# Editing an antibody Fv against a DUF732 protein

The target is a DUF732 domain-containing protein from Synechococcales.

Target sequence: MRSLRLGLAVVLGLATAFSGSSAIAASALLESVKQNPQVAKSLCAEFRKLNSQGVRSSSPQAIAMVARRQGISPSDAEIVITYVVGLHCPDVR

Starting Fv, numbered sequentially along each chain: VH: QVQLKQSGPGLVAPSQSLSITCTVSGFSLTDHDVSWVRQPPGKGLEWLGVIYTAGVTNYNSALKSRLTISKDNSKSQVFLKMNSLQSEDTARYYCASEKIGTHGMNYWGQGTSVTVSA VL: DVLMTQSPLSLPVSLGDQASISCRSSQSLGTAPILMNLEWYLQKPGQSPKLLIYKASNRASGVPNRFSGSGSGTDFTLKISRVEAEDLGVYYCFQEYDDPETFGGGTKLEIK

Predicted complex (target, then binder):
Amino acid sequence: MRSLRLGLAVVLGLATAFSGSSAIAASALLESVKQNPQVAKSLCAEFRKLNSQGVRSSSPQAIAMVARRQGISPSDAEIVITYVVGLHCPDVR
Amino acid sequence: QVQLKQSGPGLVAPSQSLSITCTVSGFSLTDHDVSWVRQPPGKGLEWLGVIYTAGVTNYNSALKSRLTISKDNSKSQVFLKMNSLQSEDTARYYCASEKIGTHGMNYWGQGTSVTVSA
Amino acid sequence: DVLMTQSPLSLPVSLGDQASISCRSSQSLGTAPILMNLEWYLQKPGQSPKLLIYKASNRASGVPNRFSGSGSGTDFTLKISRVEAEDLGVYYCFQEYDDPETFGGGTKLEIK
Repeated sequence: MRSLRLGLAVVLGLATAFSGSSAIAASALLESVKQNPQVAKSLCAEFRKLNSQGVRSSSPQAIAMVARRQGISPSDAEIVITYVVGLHCPDVR
Repeated sequence: QVQLKQSGPGLVAPSQSLSITCTVSGFSLTDHDVSWVRQPPGKGLEWLGVIYTAGVTNYNSALKSRLTISKDNSKSQVFLKMNSLQSEDTARYYCASEKIGTHGMNYWGQGTSVTVSA
Repeated sequence: DVLMTQSPLSLPVSLGDQASISCRSSQSLGTAPILMNLEWYLQKPGQSPKLLIYKASNRASGVPNRFSGSGSGTDFTLKISRVEAEDLGVYYCFQEYDDPETFGGGTKLEIK
């Protein structure tokens, strides 16, 4: 009983505090892509794997998957995908 | 206060279908992905699939032919349907959500115990 | 599918001990911290699972600092610096690096 109430209260309060962290997470991901070639390489590998499964990187499926994996909004995921594909893996469909 | 409340049958005959409803409150289904996870008695957790905010789905590859996840945003409901149940489908079934822009499944339903027996 | 293997399956401890739980993936989950989609969950007896750690090393909201995660590639560790009674239950690692998302088999933390 005590652990349940404590866990619920803490989760609720901190969940609202993290609302703004998605914009920070998207900015951090783009910055990491710029500063670490391995991040861009890894994202490109993910997009190529999606392509091999018949999923285009611009598709709603790909956008939703990247958004979930990276903890960012779908609109920010679309921006990240477009940036990475354009600069680092133009072969990705 | 965020809540996921589950309803559905507890006992299902072999070869029949399972339907579970997860009713959410305290958030919008346009802001959260919802996953389904099951746990057979005395065993570990098994991810079944997810419905994303835009309504796109992704499924456990071994179960995809028998699973359908859908939702009604206006009713705050997410639905799991599983066809052709067998005894190995006996498990506790959970819905869990993750707010877009955050990390991990932070909110879980209480689980629905489903027994498949003859 | 990415296979997640946890060890030990059962970890008996005394209260106040340090505990260490291992998770190994069949495929690399990457080495860049921002991309490592490895999570840890605790399921206490009779309860739903609860998120503890995300991105291998980040504590979820409200999780005590005695919990810490580490690792990269294929090898990940959850440590509890001083086990309390409320920490008992089954710990699961979880990956969302590749589809389908998968759980490890679980590690039961229990009193000696």

All structures and binding outcomes here are computed predictions, not measurements.

## Round 1

What happens with VH G101F and VL I34V?

Result: The pair ranks far worse. VH G101 grazes the target around S22 and G71, while VL I34 rests against target A28 and L29. The variant has no reliably modeled pose, and neither edit can be singled out.

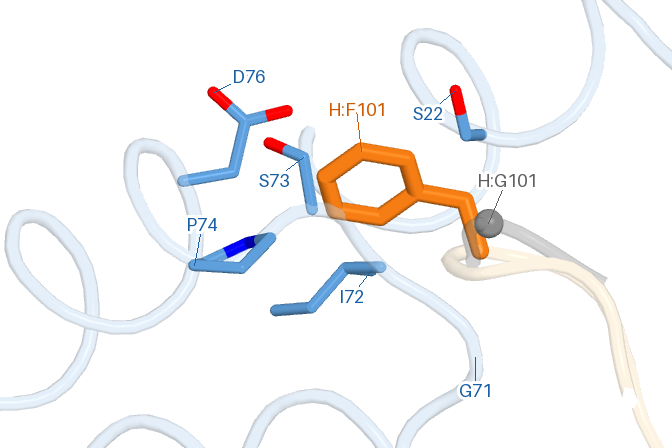
VH G101F overlaid on the earlier pose, with the old residue gray, the new one orange and target residues, including S22 and G71, blue. These views use one predicted model apiece and draw its polar contacts as dashes; a bond that most other predictions lack is treated as absent in the text.

## Round 2

How do VL N37W and VL D99V fare?

Result: Predicted binding is much weaker. Both original residues meet target R69, VL N37 through packing and VL D99 through a salt bridge. Valine cannot keep that charge pair, a possible cause, although the new pose is uncertain.

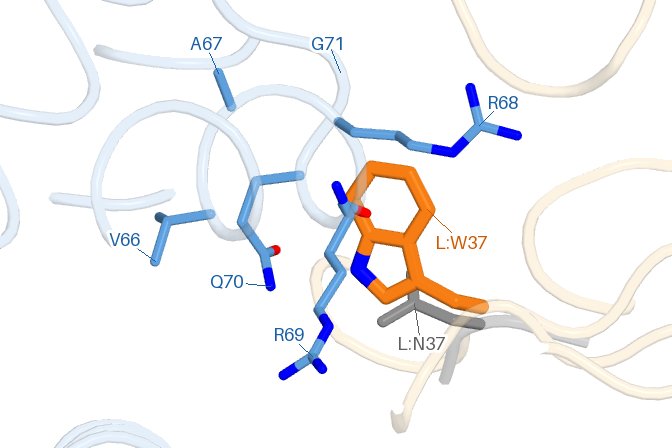
VL N37W on the earlier pose, near target R68, R69 and Q70.

## Round 3

What do VH D33N and VL E96A do?

Result: They are computed to be highly unfavorable. Each removes an acid that forms a salt bridge with target R68. Losing both may leave the arginine poorly anchored, but no dependable pose emerges to confirm this.

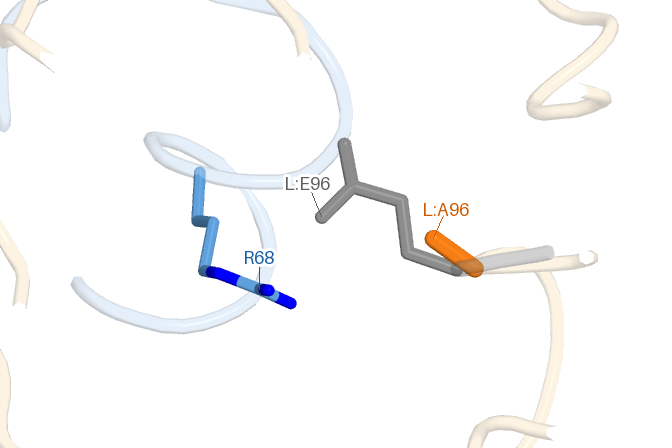
VL E96A beside target R68.

## Round 4

What about VH E98D with VL D98Q?

Result: Predicted affinity is far lower. VH E98 pairs with target R68, and VL D98 with target K49. Shortening one acid and neutralizing the other could disturb both salt bridges, though the variant cannot be placed with confidence.

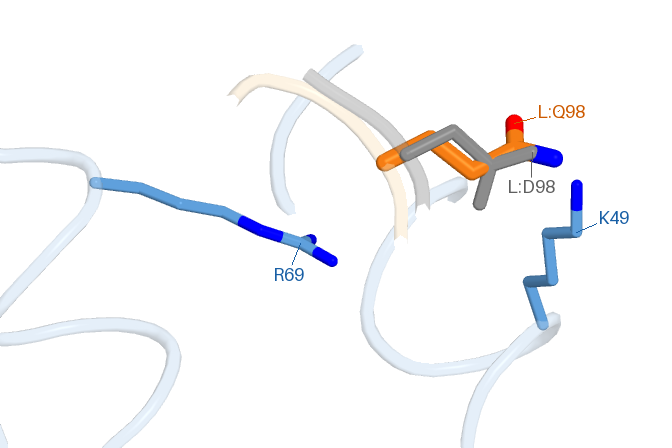
VL D98Q on the earlier pose, with target K49 and R69.

## Round 5

What follows from VH G101Q and VL D99R?

Result: The variant ranks far worse. It adopts a different pose, with VH Q101 against target D91. VL position 99 trades its salt bridge to target R69 for a hydrogen bond to target Q61. Repulsion between the two arginines may contribute to the move.

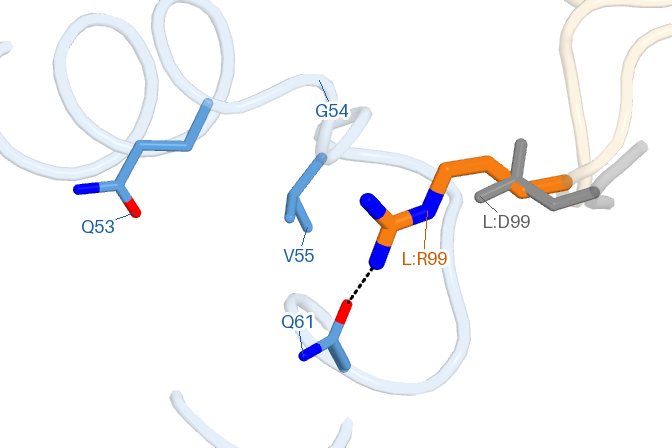
VL D99R near target Q53 and Q61, with the old binder laid onto the new pose.

## Round 6

How does the design respond to VH T57Y and VL D98F?

Result: It is expected to be a much weaker binder. VH T57 makes a backbone hydrogen bond to target Q61, and VL D98 a salt bridge to target K49. The new contacts are uncertain, but phenylalanine offers the lysine no opposite charge.

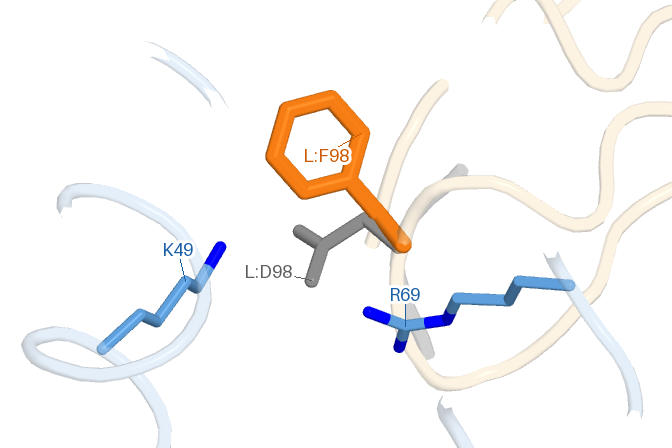
VL D98F superimposed on the earlier pose, beside target K49 and R69.

## Round 7

What does VH N58F do alone?

Result: Predicted binding is far weaker. The asparagine only brushes target Q61 and M65. Phenylalanine packs against M65, but neighboring VH T57 loses its backbone hydrogen bond to target Q61, suggesting that fitting the ring costs more than its packing returns.

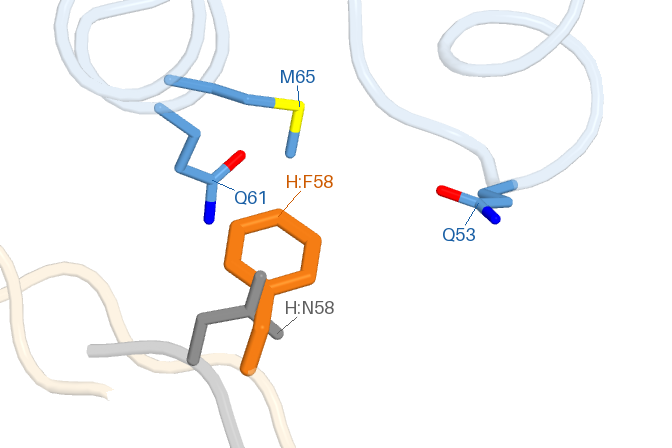
VH N58F among target Q53, Q61 and M65.

## Round 8

Where do VH G101S and VH M105Y leave the design?

Result: It ranks far worse. Both CDR-H3 residues originally make only glancing contact, VH G101 around target G71 and VH M105 at target R68. No trustworthy pose results, and the contacts do not explain the loss.

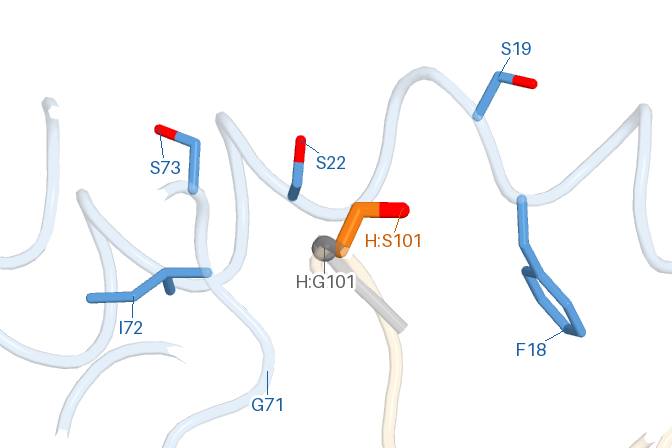
VH G101S on the earlier pose, near target S22, G71 and I72.

## Round 9

Does VL D98E make a difference?

Result: Predicted affinity is lower, so the starting Fv remains the best design so far. Glutamate keeps both the packing and the salt bridge with target K49. The contacts give no explanation, though side-chain length apparently matters here.

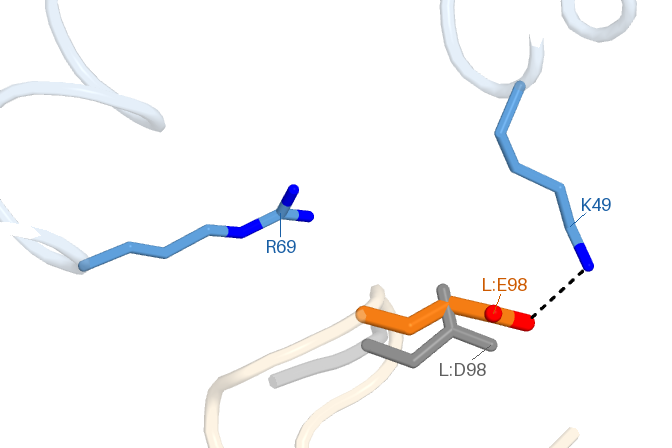
VL D98E alongside target K49 and R69.

## Round 10

What comes of VH E98Q with VL I34L?

Result: The pair ranks better, and both edits are carried forward. VH Q98 replaces the salt bridge to target R68 with hydrogen bonds to its side chain and backbone. VL L34 keeps the packing against target L29 but not A28. Glutamine can both donate and accept hydrogen bonds, which may suit an arginine already surrounded by acids, but neither edit is tested alone.

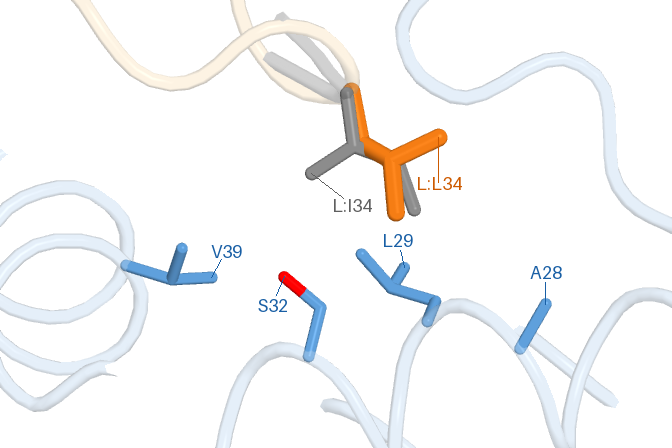
VL I34L with target A28, L29, S32 and V39.

## Round 11

How do VH Q98L and VL Y97D compare with the best design so far?

Result: Predicted binding is weaker. Leucine lies against target R68 but cannot make glutamine's hydrogen bonds, a plausible cost. VL position 97 skims target R69 before and after. VL N37 and VL D98 gain polar contacts with R69, while VL K55 loses one and VL L35 leaves target V39 and L43.

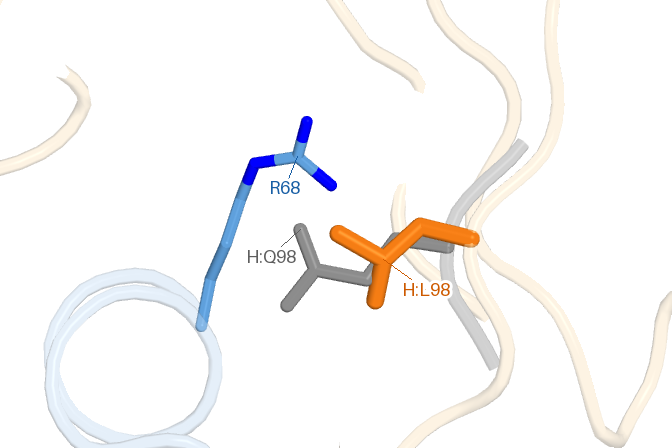
VH Q98L next to target R68.

## Round 12

What is the effect of VL N37K?

Result: It is computed to be strongly unfavorable in this design. VL N37 sits against target R69, and the lysine variant has no reliable pose. A positive charge beside that arginine may be costly unless it can reach a compensating partner.

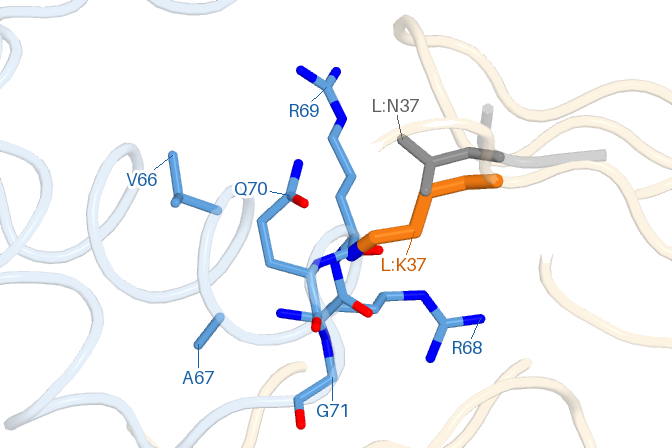
VL N37K on the earlier pose, near target R68, R69 and Q70.

## Round 13

How does VL E96L fare?

Result: Predicted affinity is higher, and the edit is kept. The salt bridge to target R68 goes, but leucine packs against target R68 and R69 and retains the backbone hydrogen bond to R69. Arginine has a hydrocarbon stem as well as a charged tip, and covering these side chains appears more useful here than another acid.

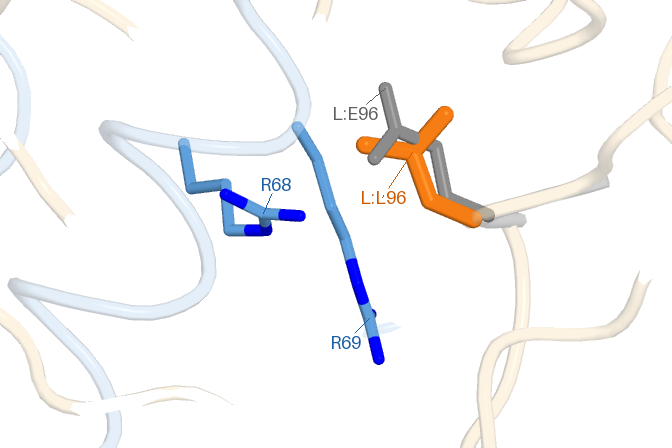
VL E96L beside target R68 and R69.

## Round 14

What happens with VH Q98D and VL D98L?

Result: The variant ranks far worse. VH D98 swaps the hydrogen bonds to target R68 for a salt bridge, while VL L98 loses the bridge to target K49 and scarcely reaches it. The pose shifts, separating VH T57, I100 and H103 from target Q61, S73 and Q70, respectively. Either edit could be responsible.

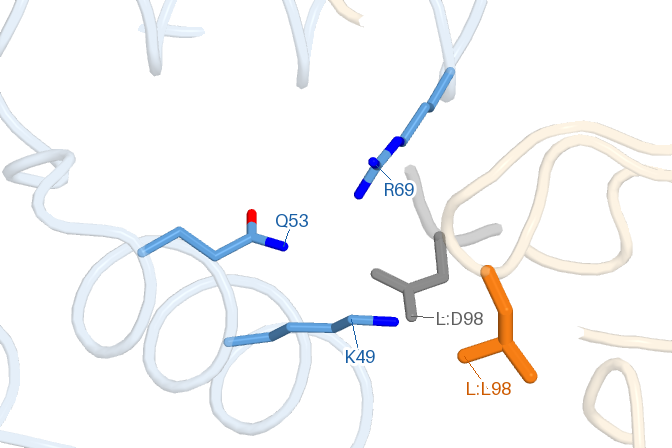
VL D98L with target K49, Q53 and R69.

## Round 15

What about VH Q98R with VL P33A?

Result: This is expected to be a weaker binder. VH R98 presses against target R68, replacing hydrogen bonds with closely spaced positive charges, and VH I100 loses contact with target S73. VL position 33 has no consistent target contact either way, so repulsion is the likelier cause, though removing proline could alter the loop.

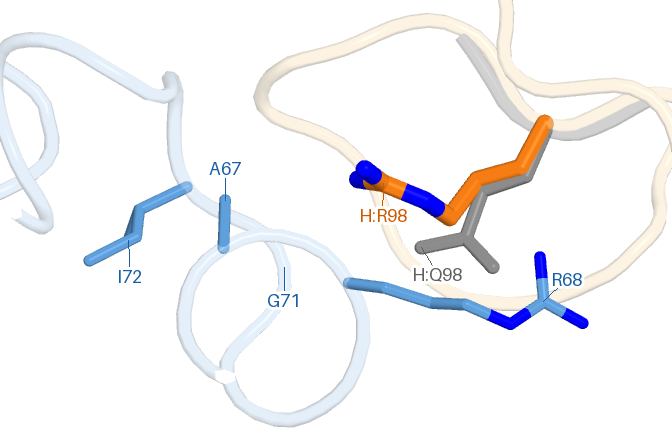
VH Q98R near target A67, R68 and G71, with the old binder laid onto the new pose.

## Round 16

What do VH V56Q and VL N37Q bring?

Result: Predicted binding is about the same, and neither edit is kept. VH Q56 turns light contact with target P60 and Q61 into packing, and VL Q37 stays against target R69. VL K55 and VL Y97 lose hydrogen bonds to R69, perhaps offsetting the gain.

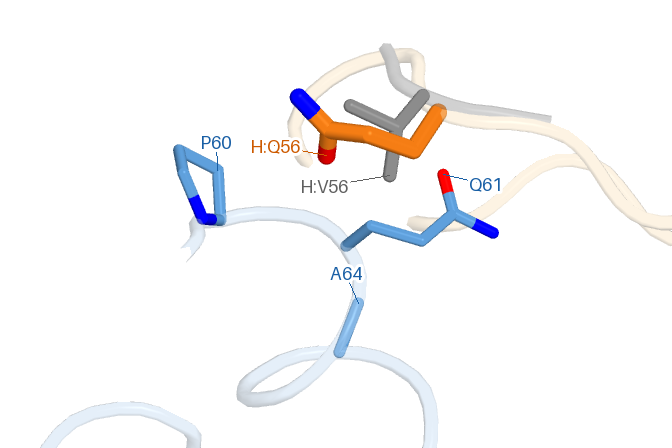
VH V56Q beside target P60, Q61 and A64.

## Round 17

How do VL A32F and VL N37K fare together?

Result: The pair ranks better, and both edits are kept. Where VL A32 only grazes target V39, phenylalanine covers Q38, V39 and S42 on a target helix. VL K37 still lies against target R69, adding a salt bridge to E46 plus packing and a hydrogen bond with Q70.

Elsewhere, VL L34 and VL D98 gain hydrogen bonds to target Q70 and Q53, respectively, and VL Y97 settles against target K49. VL K55 loses its bonds to the target's R69 backbone and Q70 side chain.

The same lysine ranks far worse in round 12. The only differences are VL F32 and VL L96, so one or both presumably help it reach its partners.

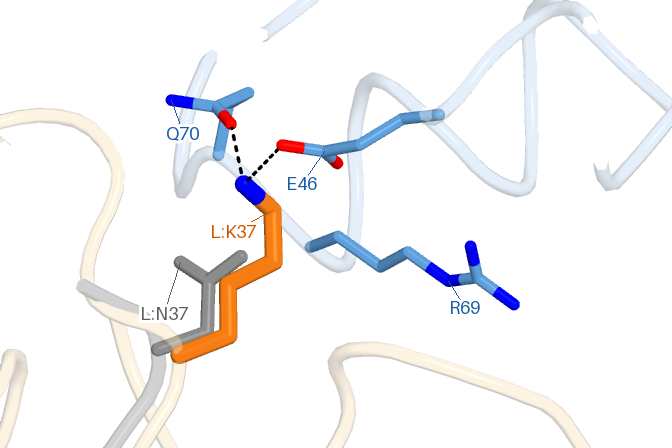
VL N37K with target E46, R69 and Q70.

## Which design ranks best overall?

The round 17 design ranks far better than the start and has a confidently predicted interface. It carries VH E98Q and VL A32F, I34L, N37K and E96L.

Final sequence: VH: QVQLKQSGPGLVAPSQSLSITCTVSGFSLTDHDVSWVRQPPGKGLEWLGVIYTAGVTNYNSALKSRLTISKDNSKSQVFLKMNSLQSEDTARYYCASQKIGTHGMNYWGQGTSVTVSA VL: DVLMTQSPLSLPVSLGDQASISCRSSQSLGTFPLLMKLEWYLQKPGQSPKLLIYKASNRASGVPNRFSGSGSGTDFTLKISRVEAEDLGVYYCFQLYDDPETFGGGTKLEIK

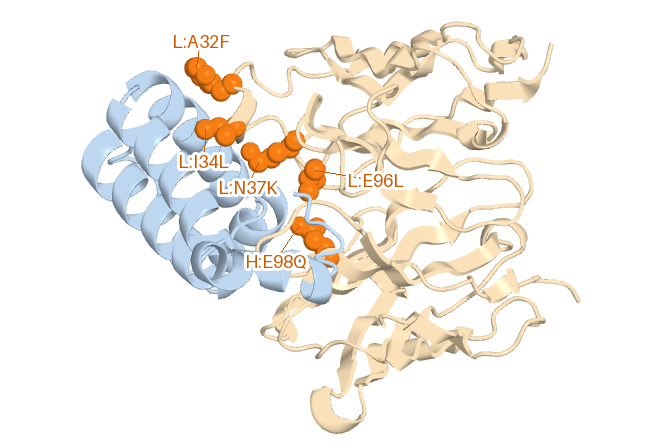
The final complex, with the target pale blue, the binder pale orange and side chains that differ from the start as orange spheres.

## What does this target want from a binder?

The predictions favor mixed chemistry around target R68 and R69. Target R68 takes an acid at VL E101, hydrogen bonds from VH S35 and VH Q98, and aromatic packing from VH Y52. Target R69 takes an acid at VL D99 and a nonpolar neighbor at VL L96, the only gain traced to a single edit.

Around that center, the models favor aspartate at VL position 98 for target K49, hydrophobic VL F32 and VL L35 on the helix bearing target V39, and the backbone hydrogen bond from VH T57 to target Q61. VL K37 pairs with target E46, but is favored only in the design that also has VL F32 and VL L96.

The predictions argue against phenylalanine at VH position 58 and against replacing VL D98, even with glutamate. On the less certain evidence of paired edits, they also discourage enlarging VH G101, removing the acid at VL D99, or exchanging VH Q98 for leucine, aspartate or arginine.